Engineer: The target is the general stress protein CsbD from Chryseobacterium, possibly just one domain of it, and the binder is a nanobody.

Target sequence: METNHNRPRIPFKITGDWKTQSKQLKEKFSVLTDWDLLFTEGKERELIEKVGNRLRKNREEVIDLLKYMNLSSI

Starting nanobody: QVQLQESGGGLVQAGGSLRLSCAASEHAISYLPLGWFRQAPGKEREFVAAISASGGRTYYADSVKGRFTISRDNAKRTQYLQMSSLKPEDTAVYYCAAQLPGLLSSRRESYLYWGQGTQVTVSS

In silico complex, binder last:
């Protein structure tokens, strides 16, 4: 809708302990593979695409998932 | 983890209105879709409404469309269910719930976090 098109984009970056966050994702979504979660700094776009394809989620949903995992208590 | 707490339940006459609130313990709730379910005595818990993390999309059970409105205020970590034109059939315990990001689901199995429930009783 109009509000999404009018918002400036802030690049999504993975911060914190990805090893722990990716393990938590595998526990919640058993379909995810180590390949889906393989991450190199700067390759956030590729990670988002792999996770989205596997989980049948769009980019916004994957970003929300990763943000949630980053903010939630371990 | 996220903890959810409903409030605003009570006794109301048929045709009346009531607003339920659901408060969350953590700011991370702003990234999760939220929903409401209800359970009447002797029945299974059933879907009522859901709202996307941004609040831009909503989904309602057919039995409540046009009468109930779900909304959220992420700054306050709270979602709301405005209920209007209440019927005795709406009598139930109402539960606030949250799912992981994804399509809005009407299935209770998709929801990971649940409140304890608040009673709504609609008298004739």
């Amino acid at each position: 809708m109009e509000t999404n098109h009018n918002r400036p984009r802030i690049p999504f970056k993975i911060t914190g302990d990805w090893k722990t966050q990716s393990k938590q994702l595998k526990e919640k979504f058993s379909v995810l593979t180590d390949w889906d979660l393989l991450f190199t700094e700067g390759k956030e776009r590729e990670l988002i695409e792999k996770v989205g394809n596997r989980l049948r989620k769009n980019r916004e949903e994957v970003i929300d998932l990763l943000k949630y995992m980053n903010l939630s208590s371990i | 983890q996220v903890q959810l707490q409903e409030s605003g339940g009570g006794l109301v006459q048929a045709g009346g209105s009531l607003r339920l609130s659901c408060a969350a313990s953590e700011h991370a709730i702003s990234y999760l879709p939220l929903g409401w379910f209800r359970q009447a005595p002797g029945k299974e818990r059933e879907f009522v409404a859901a709202i996307s993390a941004s609040g831009g999309r909503t989904y309602y059970a057919d039995s409540v469309k046009g009468r109930f409105t779900i909304s959220r205020d992420n700054a306050k970590r709270t979602q709301y269910l405005q209920m209007s034109s209440l019927k005795p059939e709406d009598t139930a315990v109402y539960y606030c719930a949250a799912q992981l990001p994804g399509l809005l689901s009407s299935r209770r199995e998709s929801y990971l976090y649940w409140g304890q429930g608040t009673q709504v009783t609609v008298s004739s």

Where is the site?

Analyst: It is mostly helical, taking in the target's Lys28 and a stretch from Glu60 to Ser72, with Phe29 and Lys57 in loops. Every structure and binding outcome here comes from computational prediction, not measurement. Numbering runs sequentially along each chain, with no antibody scheme. Each step edits the parent, meaning the best design so far.

Engineer: So if I introduce Y31Q into the nanobody, does binding go down?

Analyst: Yes, predicted binding drops sharply. Tyr31, in CDR1, rests against the target's Asp64, Lys67, Tyr68 and Leu71. Glutamine lacks the broad ring that probably lets it cover them all, and the variant has no reliable binding position.

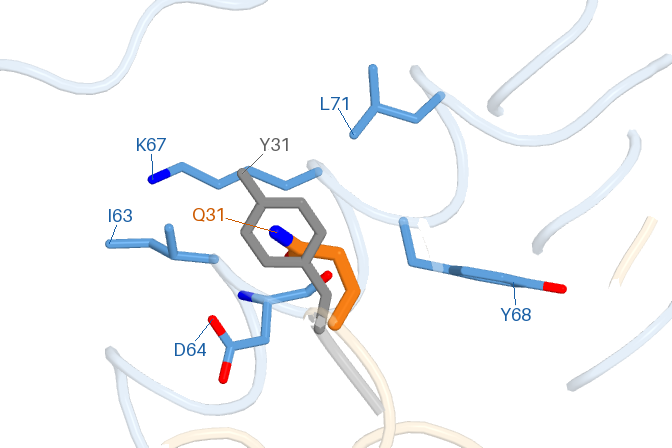
Y31Q overlaid on the parent's pose near target Asp64, Lys67, Tyr68 and Leu71, with the old side chain gray, the new orange and target residues blue. The close-ups each come from a single predicted structure, whose polar contacts are dashed; the description keeps to bonds found in a majority of the models.

Engineer: Does P101E/G102R/Y113W favour binding or disfavour it?

Analyst: The prediction strongly disfavours it. In CDR3, Pro101 lies against target Glu61, Asp64 and Leu65 while its backbone hydrogen-bonds to Lys57. Gly102 grazes Lys57 and Glu61, and Tyr113 both packs against and hydrogen-bonds to Tyr68. The variant finds no dependable fit. Glutamate at 101 could be repelled by the acidic residues, but the three edits can't be separated.

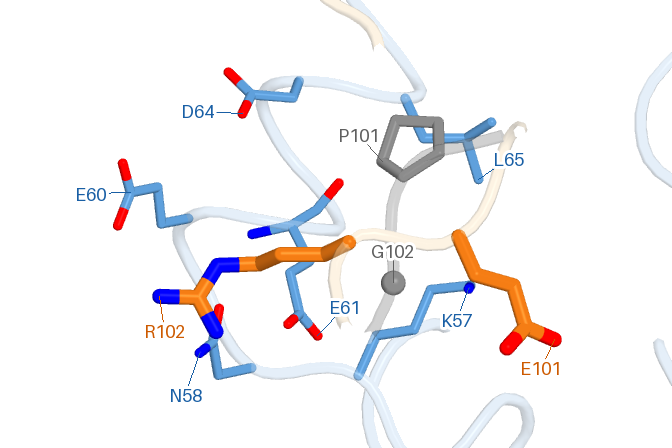
P101E and G102R overlaid on the parent's pose near target Lys57, Glu61, Asp64 and Leu65.

Engineer: Does L112E make the binder stick better?

Analyst: Yes, it improves predicted binding. Leu112 in CDR3 only brushes the target's Lys28, whereas glutamate forms a salt bridge with it, a likely source of the gain. The binder's Val2 also comes to rest on target Tyr68. This becomes the parent.

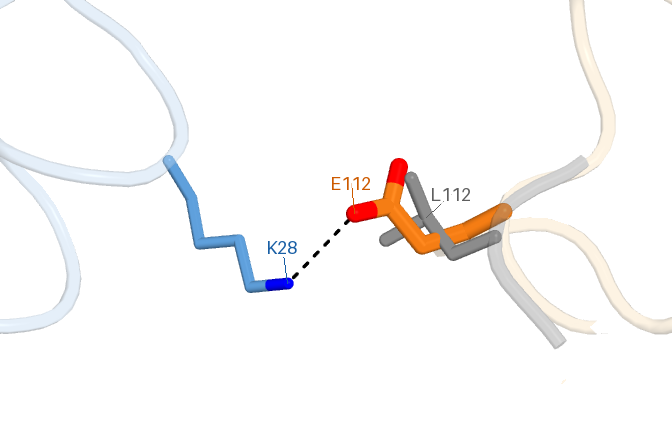
L112E beside target Lys28.

Engineer: If I add L100M, does binding go down?

Analyst: No, it is predicted to go up, and the edit carries forward. Leu100 in CDR3 sits against target Lys28, Phe29 and Tyr68; methionine keeps Lys28 and Tyr68 but loses Phe29 here. Its flexible, unbranched chain may fit more comfortably, though the contacts don't explain the gain.

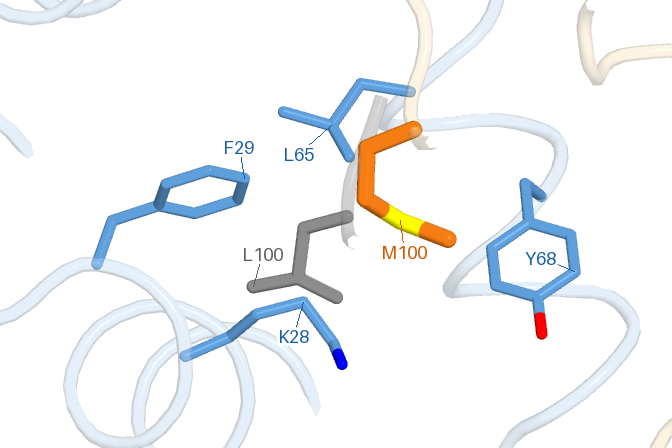
L100M among target Lys28, Phe29, Leu65 and Tyr68.

Engineer: Does Y31E favour binding or disfavour it?

Analyst: It heavily disfavours predicted binding, leaving no credible pose. Glutamate could in principle pair with target Lys67, but it would also neighbour Asp64, and it presumably can't replace the ring's packing on Tyr68 and Leu71.

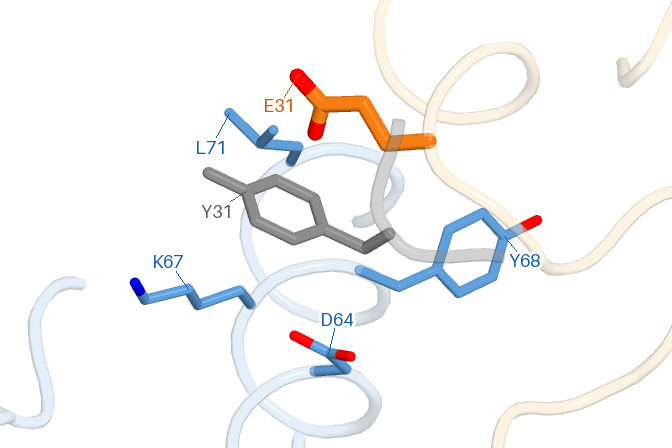
Y31E overlaid on the parent's pose near target Asp64, Lys67, Tyr68 and Leu71.

Engineer: Would Y31F/S54T/P101V/L103I give a better hold on the target?

Analyst: No, computed binding is far worse, and the placement becomes uncertain. Ser54 in CDR2 has no consistent contact, and Leu103 in CDR3 only skims target Glu61. The likelier causes are losing Tyr31's hydroxyl or Pro101's rigid ring, but this step can't show whether phenylalanine alone would serve.

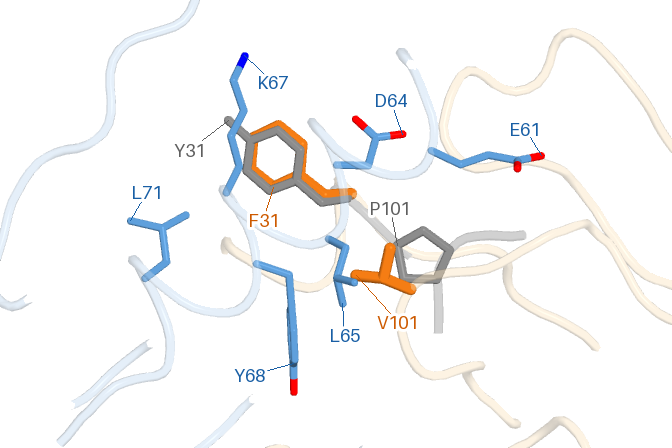
Y31F and P101V overlaid on the parent's pose near target Glu61, Asp64, Leu65 and Tyr68.

Engineer: With Y31R, does binding fall?

Analyst: Yes, steeply, in the prediction. Arginine might reach target Asp64, yet it brings a positive charge near Lys67, and no convincing complex forms. Neutral, acidic and basic replacements now fare alike, suggesting that tyrosine's shape and packing matter more than charge pairing.

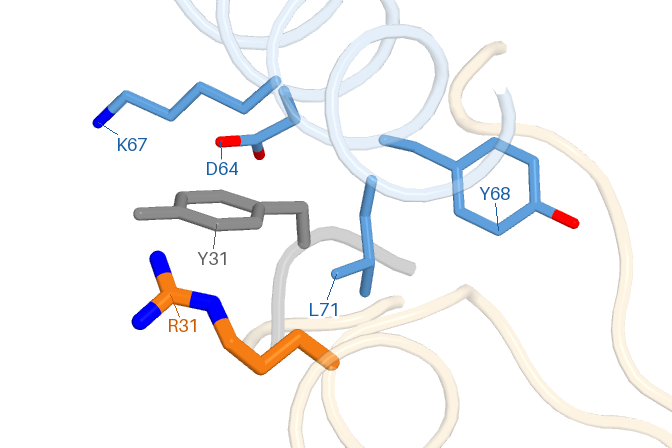
Y31R near target Asp64, Lys67, Tyr68 and Leu71.

Engineer: Is H27F/P101A/L103Y favourable or unfavourable?

Analyst: Very unfavourable for predicted binding, with no settled pose. His27 in CDR1 and Leu103 only graze target Leu71 and Glu61, respectively. Alanine at 101 offers less surface to Leu65 and loosens the backbone that bonds to Lys57. That is a plausible cause, though either new aromatic could contribute.

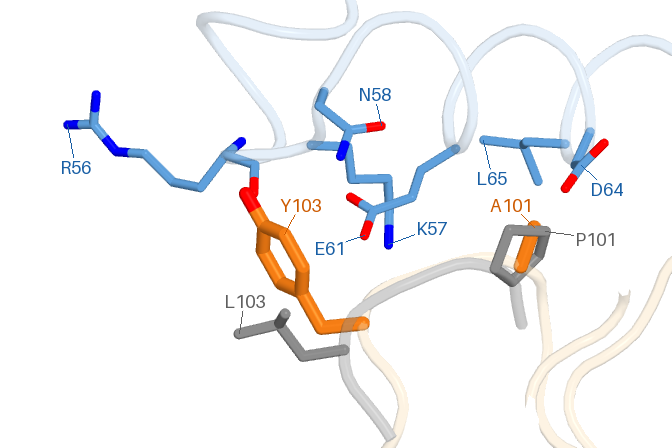
P101A and L103Y overlaid on the parent's pose near target Lys57, Glu61, Asp64 and Leu65.

Engineer: Does H27W/S30I/A53S/S110E make the binder stick better?

Analyst: Yes, modelled binding improves, and all four carry forward. In CDR2, Ala53 hardly meets target Asp64, but serine's hydroxyl hydrogen-bonds to it. Trp27 still just brushes Leu71, while positions 30 in CDR1 and 110 in CDR3 have no lasting contact before or after. The new bond is an attractive explanation, but A53S isn't tested alone.

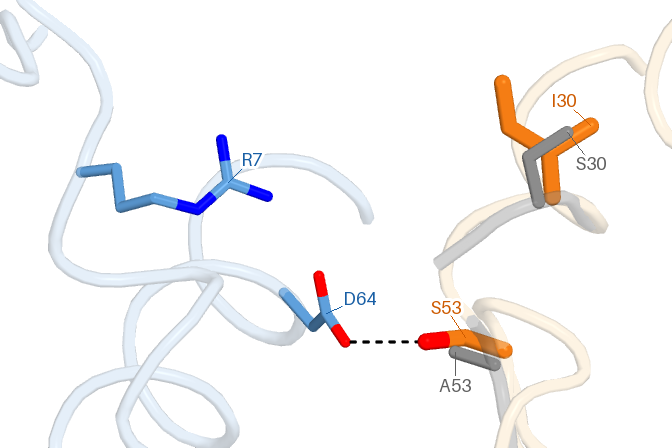
A53S and S30I, with target Arg7 and Asp64.

Engineer: If I introduce M100L, does binding go down?

Analyst: Yes, it is predicted to drop, so methionine stays. In this parent Met100 touches target Lys28, Phe29 and Tyr68, and leucine touches the same residues. Methionine is preferred in both comparisons, perhaps through a subtler difference in fit.

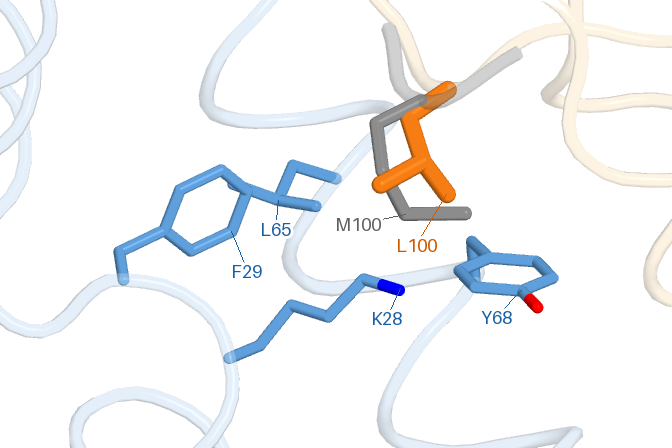
M100L among target Lys28, Phe29, Leu65 and Tyr68.

Engineer: Does L103P favour binding or disfavour it?

Analyst: Neither, the prediction suggests. Leucine and proline both make only glancing contact with target Glu61, so there is probably little packing to lose. The parent keeps Leu103.

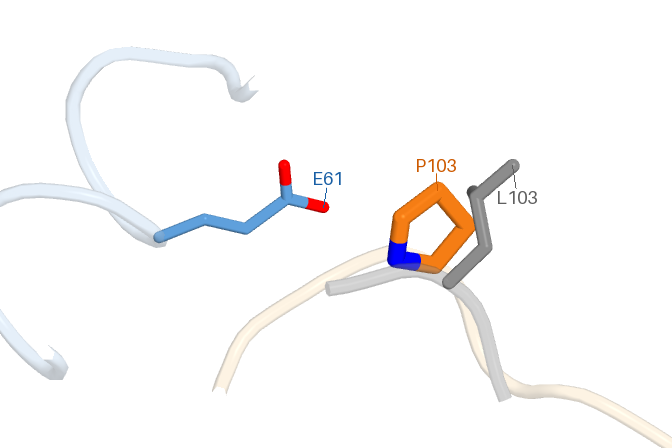
L103P beside target Glu61.

Engineer: Does R57S help the nanobody stick?

Analyst: No, predicted binding stays roughly where it was. The binder's Arg57, in CDR2, has no stable contact with the target, and neither does serine. Its length and charge seem dispensable, but the parent is unchanged.

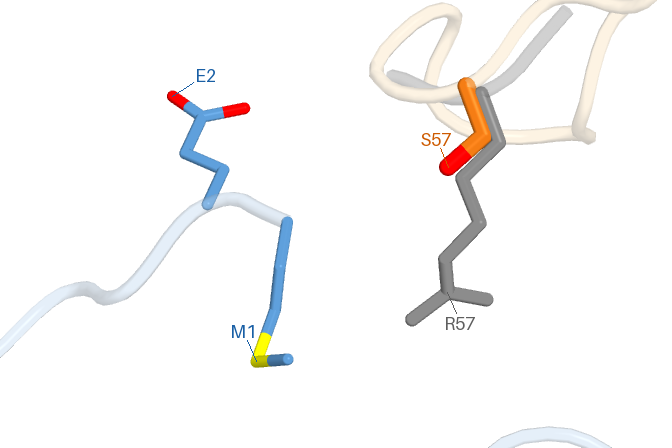
R57S with target Met1 and Glu2.

Engineer: Does binding go down with W27Y/A28Y/Y31D/L32F?

Analyst: Yes, it is expected to drop a long way, and no trustworthy pose remains. Trp27 is peripheral, but the binder's Ala28 sits against target Tyr68 and Leu71, and Leu32 against Tyr68. Larger rings may crowd those spots while aspartate strips away Tyr31's packing. No single CDR1 edit can be blamed.

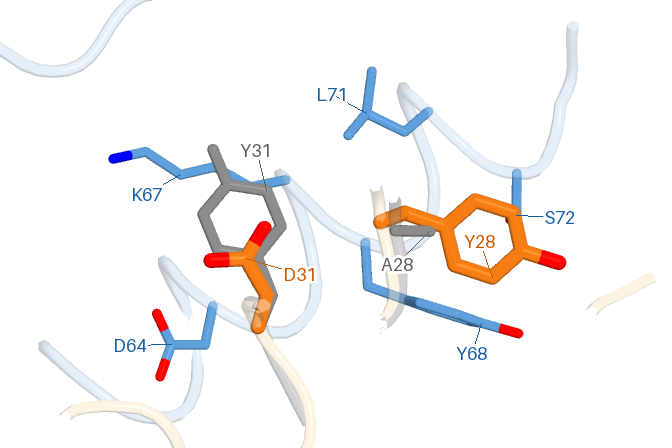
Y31D and A28Y overlaid on the parent's pose near target Asp64, Lys67, Tyr68 and Leu71.

Engineer: Is R57N good or bad for binding?

Analyst: Neither, it seems: the computed result is about level, so the parent stands. Like arginine and serine, asparagine never settles against the target, which fits a position outside the interface.

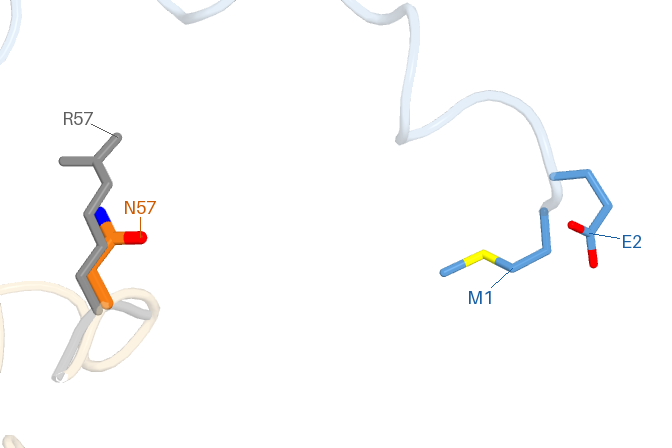
R57N with target Met1 and Glu2.

Engineer: Does L32I make the binder stick better?

Analyst: No, it makes predicted binding much worse. Isoleucine still meets target Tyr68, as leucine does, but the binder's Pro101 loses its packing against Glu61. Branching closer to the backbone may nudge the neighbouring loops out of place. Even a swap between isomers can be costly.

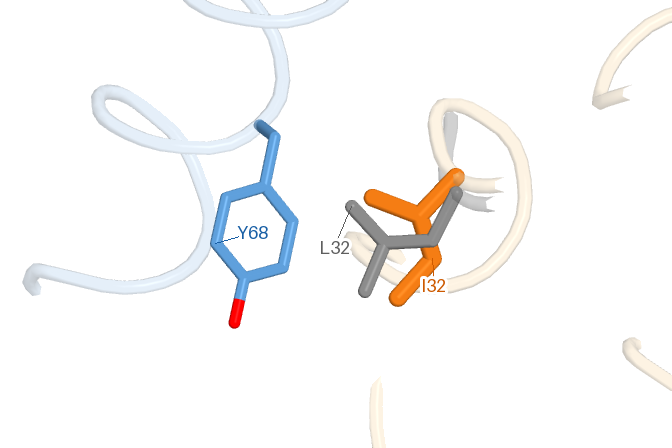
L32I beside target Tyr68.

Engineer: If I introduce Y31K/L32Y/R57Q, does binding weaken?

Analyst: Yes, greatly, by the prediction, and the nanobody has no clear placement. Position 57 is out of contact and has tolerated other edits. Suspicion falls on the CDR1 pair facing target Tyr68: lysine removes the ring at 31, and tyrosine adds bulk at the sensitive position 32.

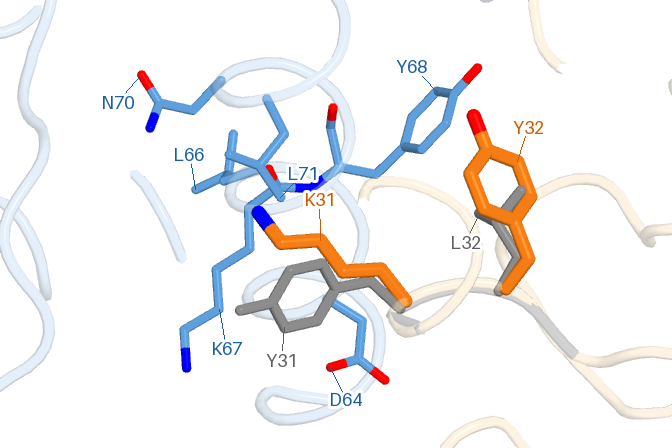
Y31K and L32Y overlaid on the parent's pose near target Asp64, Lys67, Tyr68 and Leu71.

Engineer: Does M100E/G102E/L103I/Y113G favour binding or disfavour it?

Analyst: It strongly disfavours modelled binding, with no well-defined complex. Glu100 puts a charge where methionine meets target Phe29 and Tyr68, Glu102 would lie near Glu61, and Gly113 gives up both packing and a hydrogen bond with Tyr68. Any of these could hurt; the edit at peripheral Leu103 seems a less likely cause.

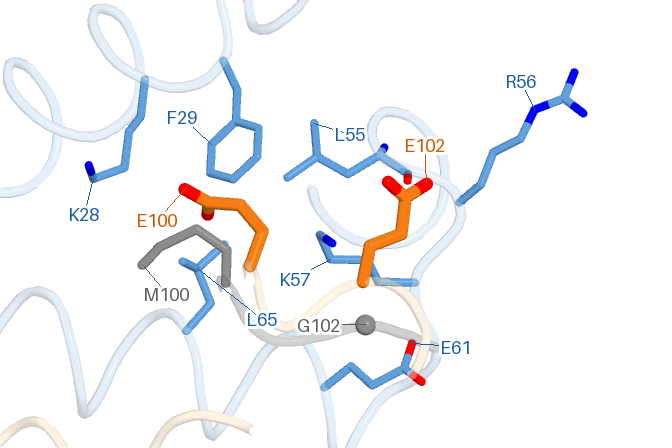
M100E and G102E overlaid on the parent's pose near target Lys28, Phe29, Lys57 and Glu61.

Engineer: Does P33V/S52N/R108E tighten the binder's grip?

Analyst: Yes, predicted binding improves, and this becomes the parent. The edits fall in CDR1, CDR2 and CDR3, respectively, yet none of these positions keeps contact with the target before or after. Loop shape or overall charge might be involved, but the contacts offer no explanation and no edit can take the credit.

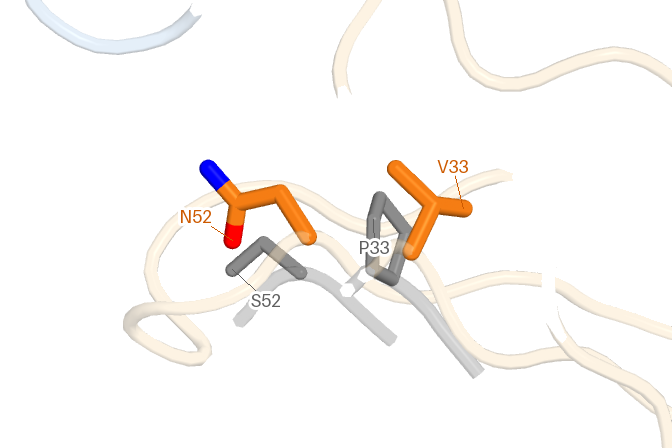
S52N and P33V, with no target residue close enough to draw.

Engineer: If I introduce L32I/S54V/P101K/G102Y, does binding go down?

Analyst: Yes, it is predicted to fall sharply, with no reliable pose. Ser54 now just skims target Glu60. L32I is already harmful alone, Lys101 gives up proline's compact fit on Leu65, and Tyr102 adds bulk where glycine grazes Lys57 and Glu61. Their shares are unknown, and the parent stays.

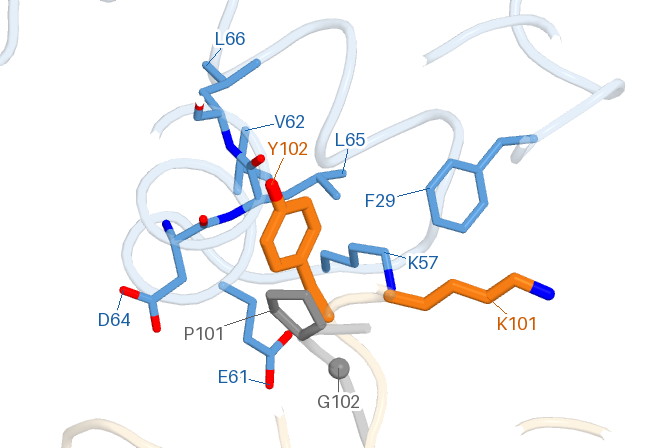
G102Y and P101K overlaid on the parent's pose near target Lys57, Glu61, Asp64 and Leu65.

Engineer: Which design comes out best overall?

Analyst: The one carrying H27W/S30I/P33V/S52N/A53S/L100M/R108E/S110E/L112E. It is predicted to bind far better than the start, with a confidently modelled interface.

Final nanobody: QVQLQESGGGLVQAGGSLRLSCAASEWAIIYLVLGWFRQAPGKEREFVAAINSSGGRTYYADSVKGRFTISRDNAKRTQYLQMSSLKPEDTAVYYCAAQMPGLLSSREEEYEYWGQGTQVTVSS

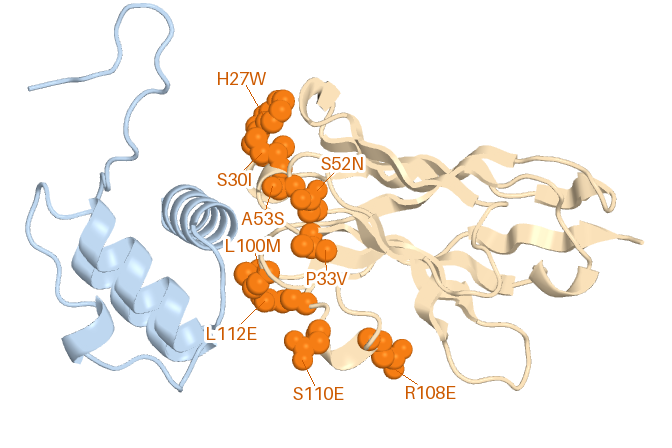
The whole final complex, with the target pale blue, the binder pale orange and side chains that differ from the start as orange spheres.

Engineer: What does this target want from a binder?

Analyst: The predictions favour close packing around the target's Tyr68. In CDR1, that means Tyr31's broad ring, the particular shape of Leu32, and probably a small residue such as Ala28. In CDR3, they favour methionine over leucine at 100. Pro101 lies on target Leu65 with its backbone bonded to Lys57, and Tyr113 hydrogen-bonds to Tyr68. Both look worth keeping, as does Gly102, although these three are only ever edited alongside others.

Around that core, the predictions favour an acidic residue at binder position 112 to pair with target Lys28 and, less certainly, a small hydrogen-bond donor at 53 for Asp64. Binder positions 57 and 103 appear tolerant. The edits to avoid are charged or amide side chains at 31, isoleucine at 32, and combinations that add bulk or charge to the tightly packed parts of CDR1 and CDR3.